User: A loop glycine flanked by two glutamates marks a site on this phage tail assembly protein.

Target sequence: MIDPNKTFDLKAPFEHEGETYSQVRLRRPKGRELREMRNAAGRPNAAAGDIYFKAYATLSELPEAVFDEMDGVDVRQIEAWLDSLLGN

Starting minibinder: SASPEEIERLRQGFEQLRQVFFQAIMQAFEEARENGLAEEAREPLFEMEQAQRKILRKLRKRIEELAAQAQ

Structure prediction before any mutation:
């Protein structure tokens, strides 16, 4: 049985707009979402950062700004997880 | 209706509560990690963060309503 969410404990908890973040939870993308992201990321003019950060926001139900303010070490672990799902 | 002075006290109390909430999470987060309990603390910390957001959003909304009524 597969947990529908992936939980990331932040190495650098932070505060954004008065709200505390010590962990974030992302649901697994559906197959259609993975296909759309993979196709978009494979284009020669792809805006990979925008694609990934929009995905983080969608899957977590948090604003993109939360991930914009998150420490890079924590963003990197989320990115690696998503990359594993995309086959990168 | 609330006076400007009462509204300002409420805003100051809100900021103090927000700081207490943040420190509580940071303290619990640090203590759990120091004692090797990060996995066990994961769910309670998440629930605490969600509850704090709900409380702060409700309180902020009420203060804004009172401030608007005082105008």
């Amino acid at each position: 049985m597969i947990d529908p969410n992936k939980t990331f404990d932040l190495k650098a908890p932070f505060e954004h707009e008065g709200e505390t973040y010590s962990q974030v939870r992302l649901r697994r993308p559906k197959g259609r979402e993975l296909r759309e992201m993979r196709n978009a990321a494979g284009r020669p003019n792809a805006a990979a950062g925008d694609i990934y950060f929009k995905a983080y926001a969608t899957l977590s139900e948090l604003p993109e700004a939360v991930f914009d303010e998150m420490d890079g070490v924590d963003v990197r672990q989320i990115e690696a997880w998503l990359d594993s799902l995309l086959g990168n | 209706s609330a006076s400007p002075e009462e509204i300002e006290r409420l805003r100051q109390g809100f900021e103090q509560l927000r700081q207490v909430f943040f420190q509580a999470i940071m303290q619990a987060f640090e203590e759990a990690r120091e004692n090797g309990l990060a996995e066990e603390a994961r769910e309670p910390l998440f629930e605490m963060e969600q509850a704090q957001r709900k409380i702060l959003r409700k309180l902020r909304k009420r203060i804004e309503e009172l401030a608007a009524q005082a105008q």

How should I judge substitutions in the binder?

Advisor: Compare each variant with the reference, the best design so far. All structures and binding outcomes here are computed estimates, and none has been measured.

User: Binder R53, in helix 2, has no known partner, since the starting design has no reliable placement on the target. Could R53->F weaken the interaction?

Advisor: Yes, it is predicted to. The placement stays uncertain, so no contacts explain why.

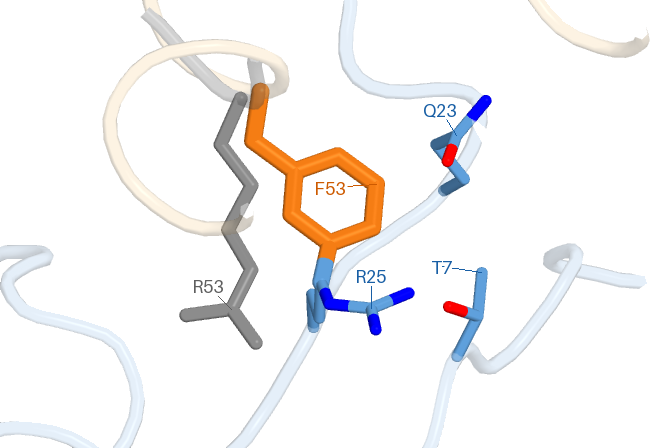
R53->F near target T7, Q23 and R25, with the old binder overlaid on the new pose, the old side chain gray, the new one orange and target residues blue. These views use one predicted model apiece and draw its polar contacts as dashes; the discussion ignores those that don't recur across predictions.

User: Does R42->E, at another helix 2 position without defined contacts, reduce affinity?

Advisor: Yes, predicted affinity decreases. Reversing this charge leaves the binding mode unresolved.

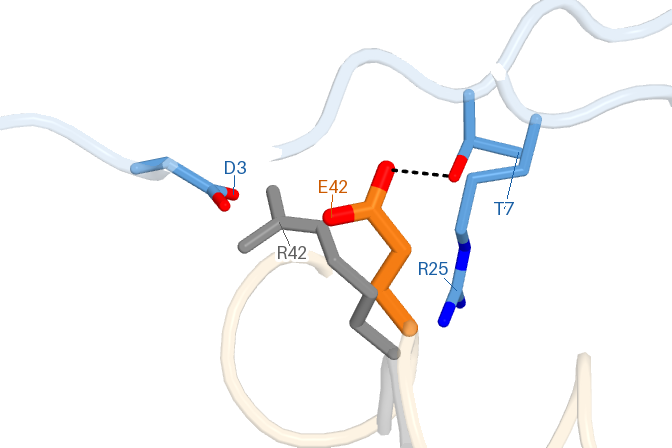
R42->E near target D3, T7 and R25, with the old binder overlaid on the new pose.

User: Does combining R33->P in helix 1 with R42->E and R53->E give better affinity than the reference has?

Advisor: No, computed affinity is poorer, again without a settled pose. Proline may disturb the helix, but its effect is not isolated.

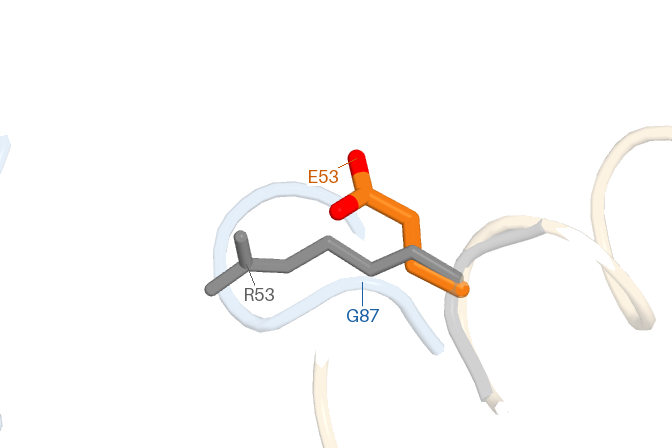
R53->E near target G87, with the old binder overlaid on the new pose.

User: I need a binder at least as good as the reference. Does R42->T clear that bar?

Advisor: No, it is predicted to fall short. The smaller side chain brings no dependable contacts.

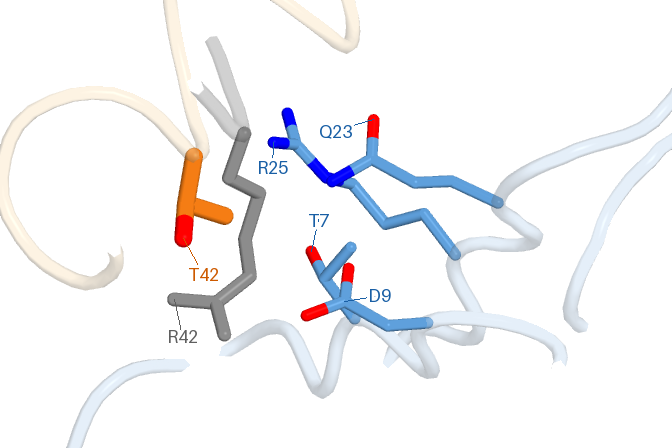
R42->T near target T7, D9, Q23 and R25.

User: Is the R42->Q variant a stronger binder?

Advisor: No, it is modelled as weaker and remains unplaced. Glutamate, threonine and glutamine all trail arginine, suggesting that its charge or reach matters.

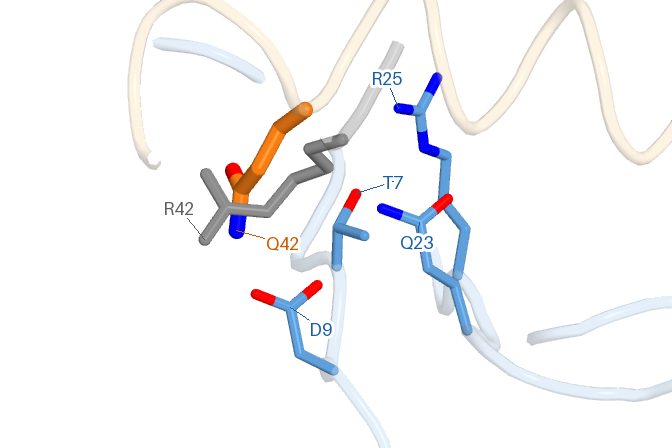
R42->Q near target T7, D9, Q23 and R25.

User: Is the R53->P variant a poorer binder?

Advisor: Yes, it is expected to be, with no clear interface to inspect. Proline disfavors helices, but phenylalanine also loses here, so arginine itself may be useful.

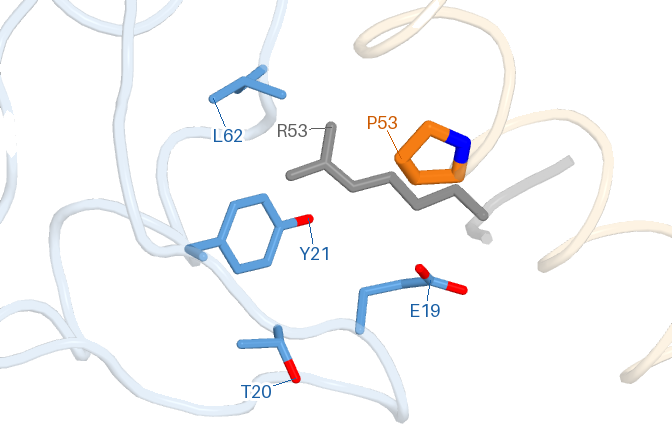
R53->P near target E19, T20, Y21 and L62.

User: Binder R18, in helix 1, also lacks defined contacts. Could R18->A weaken the interaction?

Advisor: Unlikely; it is predicted to strengthen it greatly, and this variant becomes the reference. The binder now has a defined pose, with A18 against target G18, the loop glycine. Glycine leaves its backbone exposed, and a small methyl group probably permits a close approach.

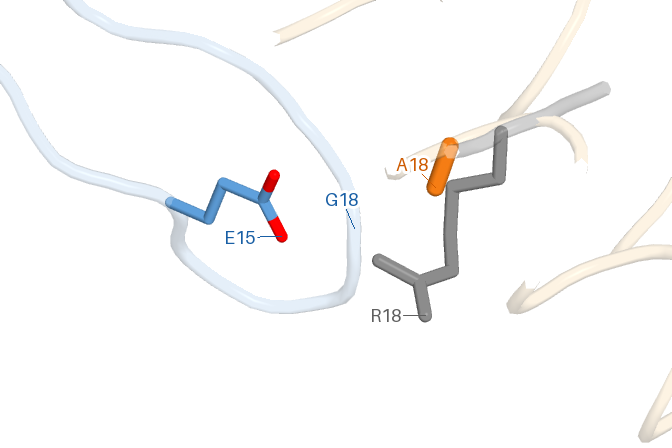
R18->A near target E15 and G18.

User: In helix 2, F46 rests on target Q23 and R25. Binder R53 contacts target Y21 and the T20 backbone, R60 hydrogen-bonds to the target E17 backbone, and both form salt bridges with target E19. Do F46->Q, R53->Y and R60->V together reduce affinity?

Advisor: Yes, predicted affinity drops sharply, and the pose becomes unreliable. Losing the salt bridges is a plausible cause, though no substitution can be singled out.

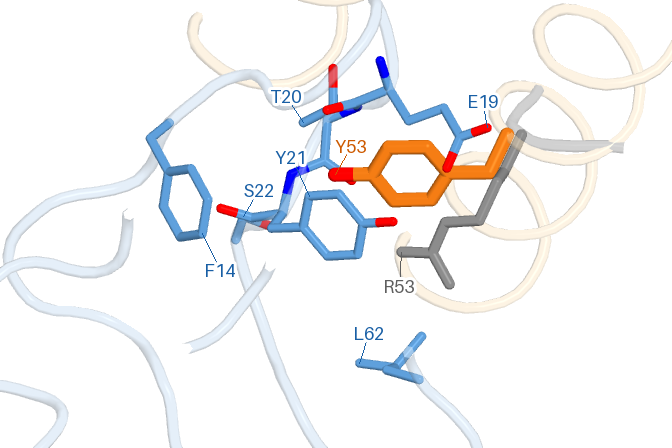
R53->Y near target E19, T20 and Y21, with the variant overlaid on the earlier pose.

User: In helix 1, F22 lies against target F14, E15 and T20. Does F22->N give better affinity?

Advisor: No, computed affinity is poorer. Asparagine hydrogen-bonds to target E15 and T20 but leaves target F14. Some contacts appear elsewhere, while binder E49 and R53 lose hydrogen bonds to the target backbone. The gains apparently cannot replace the ring's packing.

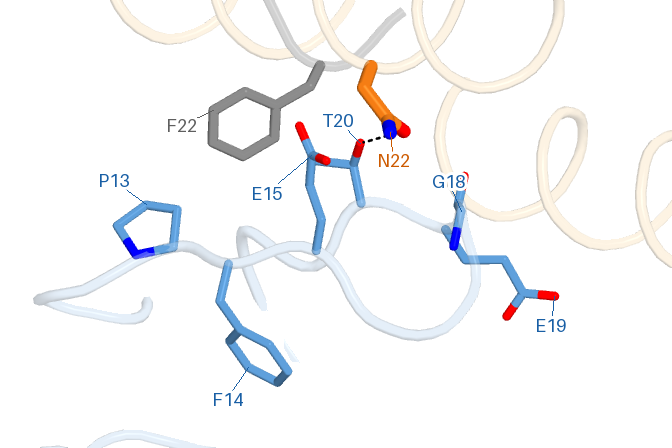
F22->N near target F14, E15 and T20.

User: Binder R60 engages target E17 and E19. Does R60->I alone at least match the reference?

Advisor: No, it is predicted to fall far short, with no trustworthy placement. Isoleucine cannot pair with those glutamates, which probably explains the loss.

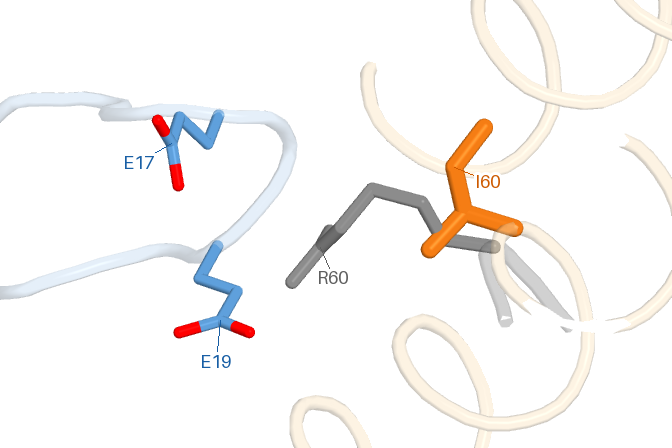
R60->I near target E17 and E19.

User: The binder's own F14, in helix 1, only grazes target E17 and G18. Is the F14->R variant stronger?

Advisor: No, it is modelled as much weaker, and its pose is uncertain. Such light contacts hardly explain that; perhaps the ring also supports the binder's fold.

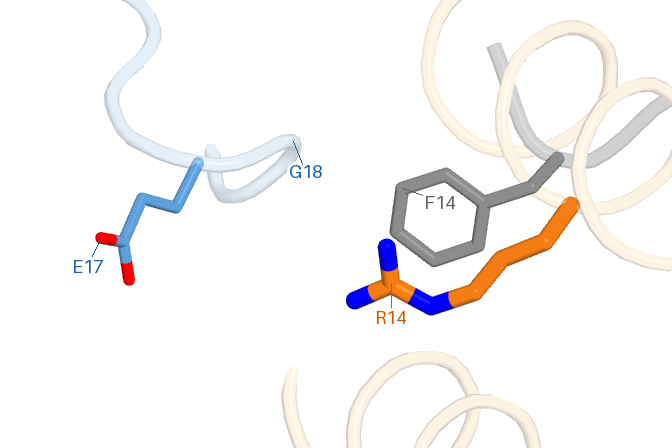
Binder F14->R near target E17 and G18.

User: M26 in helix 1 touches target P13. In helix 2, F46 covers target Q23 and R25, and R57 pairs with target E19. Is a variant with M26->L, F46->I and R57->L a poorer binder?

Advisor: Yes, far poorer in the prediction, with no settled interface. The missing ring or salt bridge could be responsible, but the effects cannot be separated.

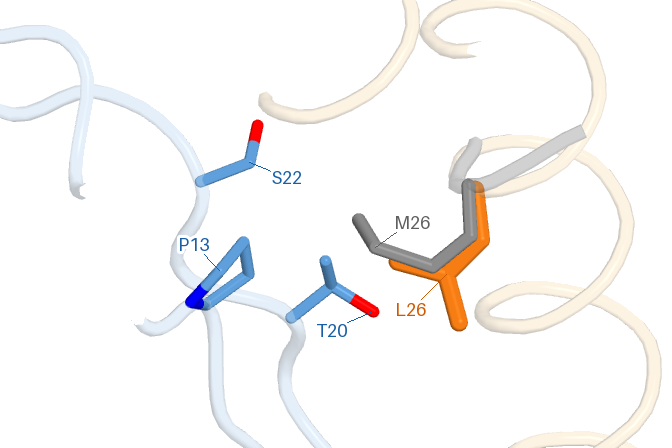
M26->L near target P13, T20 and S22, with the variant overlaid on the earlier pose.

User: Could F22->L, replacing the ring against target F14, E15 and T20, weaken the interaction?

Advisor: Yes, a large weakening is expected, and the binder no longer docks convincingly. Hydrophobicity alone seems insufficient, so the ring's size and flat shape probably matter.

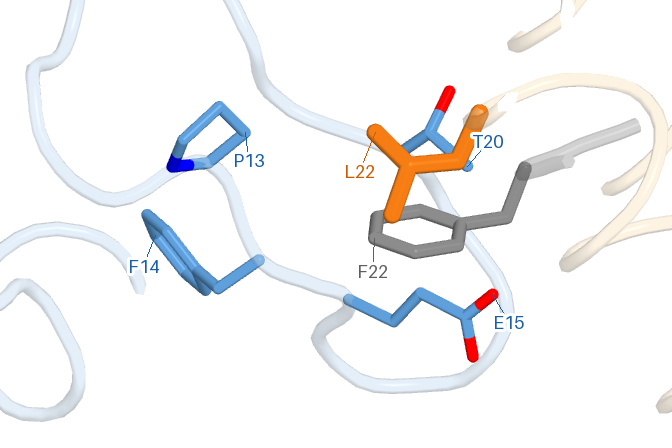
F22->L near target P13, F14, E15 and T20.

User: L56 in helix 2 just brushes target G18 and E19. Does L56->M reduce affinity?

Advisor: No, predicted affinity rises greatly, and M56 joins A18 in the reference. Methionine settles against target G18, probably because its unbranched chain reaches farther. Binder Q52 gains a hydrogen bond to that glycine's backbone, and binder F14 and F22 gain packing with target E17 and P13, respectively. Some contacts lapse, including that of F22 with target E15.

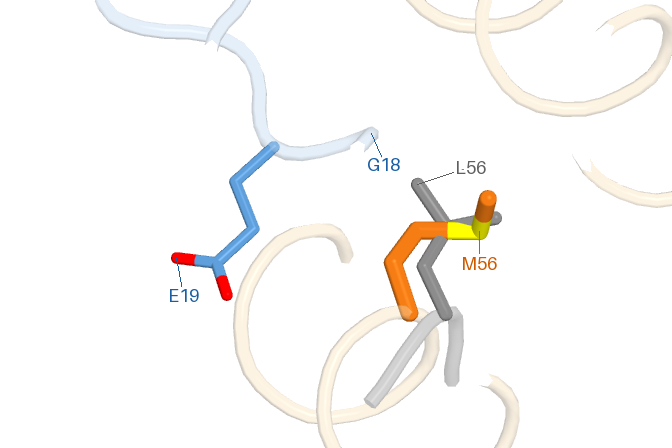
L56->M near target G18 and E19.

User: Binder A18 sits on target G18. Does the reversal A18->R now give better affinity?

Advisor: No, computed affinity is far poorer. Arginine still touches the glycine and adds a salt bridge to target E15, but binder F22 loses target P13 and F14, and binder F14 loses target E17. Its bulk seems to disrupt the neighboring aromatic packing.

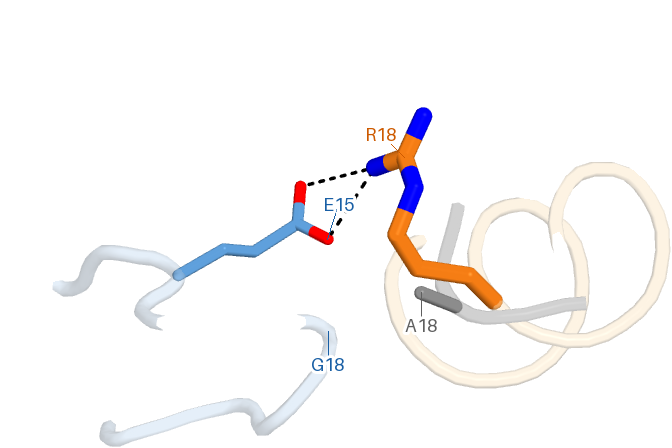
A18->R near target E15 and G18.

User: Binder F22 contacts target P13, F14 and T20, and M26 touches target P13. Q52, in helix 2, hydrogen-bonds to the target backbone at G18 and T20. I need to match the reference at least. Do F22->S, M26->Y and Q52->M together clear that bar?

Advisor: No, the variant is predicted to fall far short and cannot be placed reliably. That fits the other losses at position 22, although methionine also gives up glutamine's hydrogen bonds, and tyrosine may contribute.

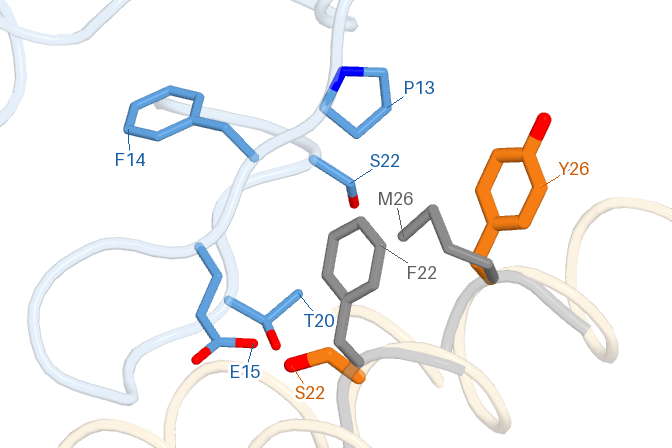
F22->S and M26->Y near target P13, F14 and T20, with the variant overlaid on the earlier pose.

User: In helix 1, M26 meets target P13 and F29 meets target Q23, while K61 in helix 2 has no consistent partner. Is a variant with M26->Q, F29->R and K61->E stronger?

Advisor: Yes, it is modelled as stronger, and all three substitutions enter the reference. Q26 keeps the contact with target P13 and hydrogen-bonds to target S22, which R29 also lies against. E61 makes no lasting target contact. Polar side chains may suit that serine's surroundings, but the gain belongs to the set.

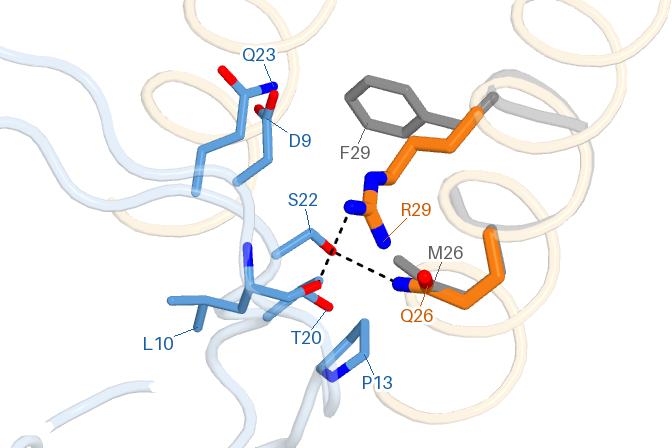
M26->Q and F29->R near target P13, S22 and Q23.

User: Binder F22 now spans target P13, F14, E15 and T20. Is the F22->Q variant a poorer binder?

Advisor: Yes, it is predicted to be. Glutamine retains only target T20, and binder Q26 loses target P13 and S22. The ring probably helps seat this stretch of helix 1.

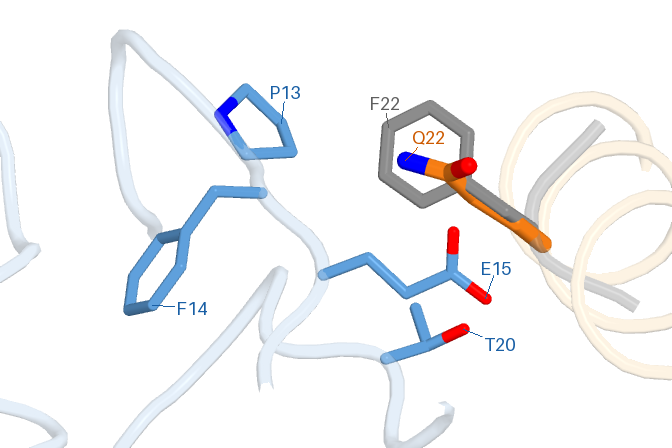
F22->Q near target P13, F14, E15 and T20.

User: Binder R53 lies along target E19 and Y21 and hydrogen-bonds to the target backbone at T20 and Q23. Could R53->L weaken the interaction?

Advisor: Yes, it is expected to weaken it greatly, leaving no dependable pose. Like the other replacements here, leucine lacks arginine's long reach and charged, hydrogen-donating tip, which this position seems to need.

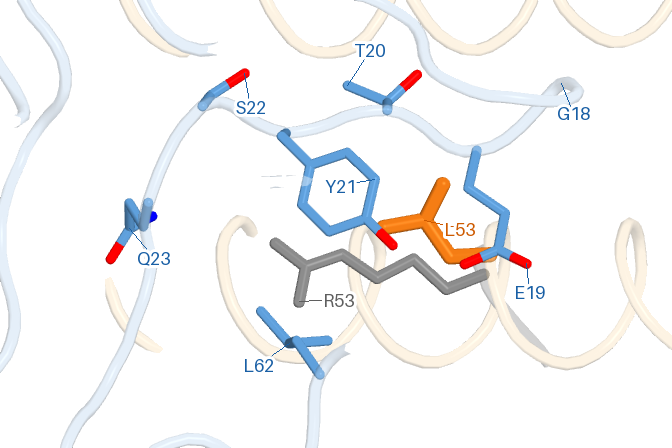
R53->L near target E19, T20, Y21 and Q23, with the variant overlaid on the earlier pose.

User: Which design is best overall?

Advisor: The one carrying R18->A, M26->Q, F29->R, L56->M and K61->E. It has a confidently modelled interface and is predicted to bind far better than the start.

Its sequence: SASPEEIERLRQGFEQLAQVFFQAIQQAREEARENGLAEEAREPLFEMEQAQRKIMRKLRERIEELAAQAQ

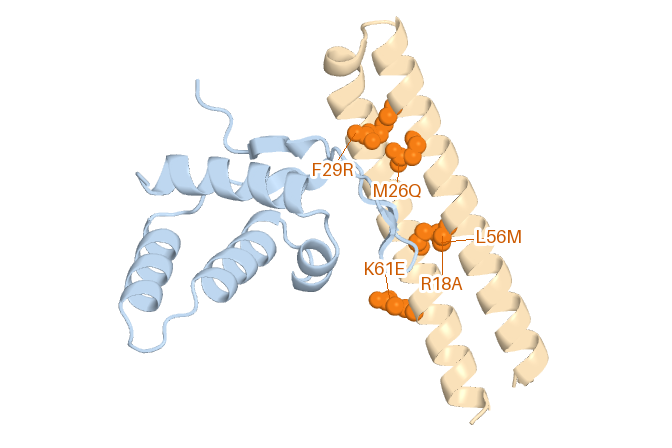
The whole final complex, with the target pale blue, the binder pale orange and side chains that differ from the start as orange spheres.

User: What does this target want from a binder?

Advisor: The predictions favor a close fit around target G18, with small alanine at binder position 18, flexible methionine at 56 and phenylalanine at 14. They favor another phenylalanine at 22, over target P13, F14, E15 and T20. Arginine is preferred at 53, for backbone hydrogen bonds, and at 60, for salt bridges with target E17 and E19.

Other positions have less direct support. Binder R42, E43 and R57 pair with target D9, R25 and E19, respectively, and F46 covers target Q23 and R25. Binder E49 and Q52 hydrogen-bond to the target backbone, while polar Q26 and R29 meet target S22.

The predictions disfavor bulky arginine at 18, even when it gains a salt bridge. They also disfavor giving up the rings at 14 and 22 or the arginines at 42, 53 and 60.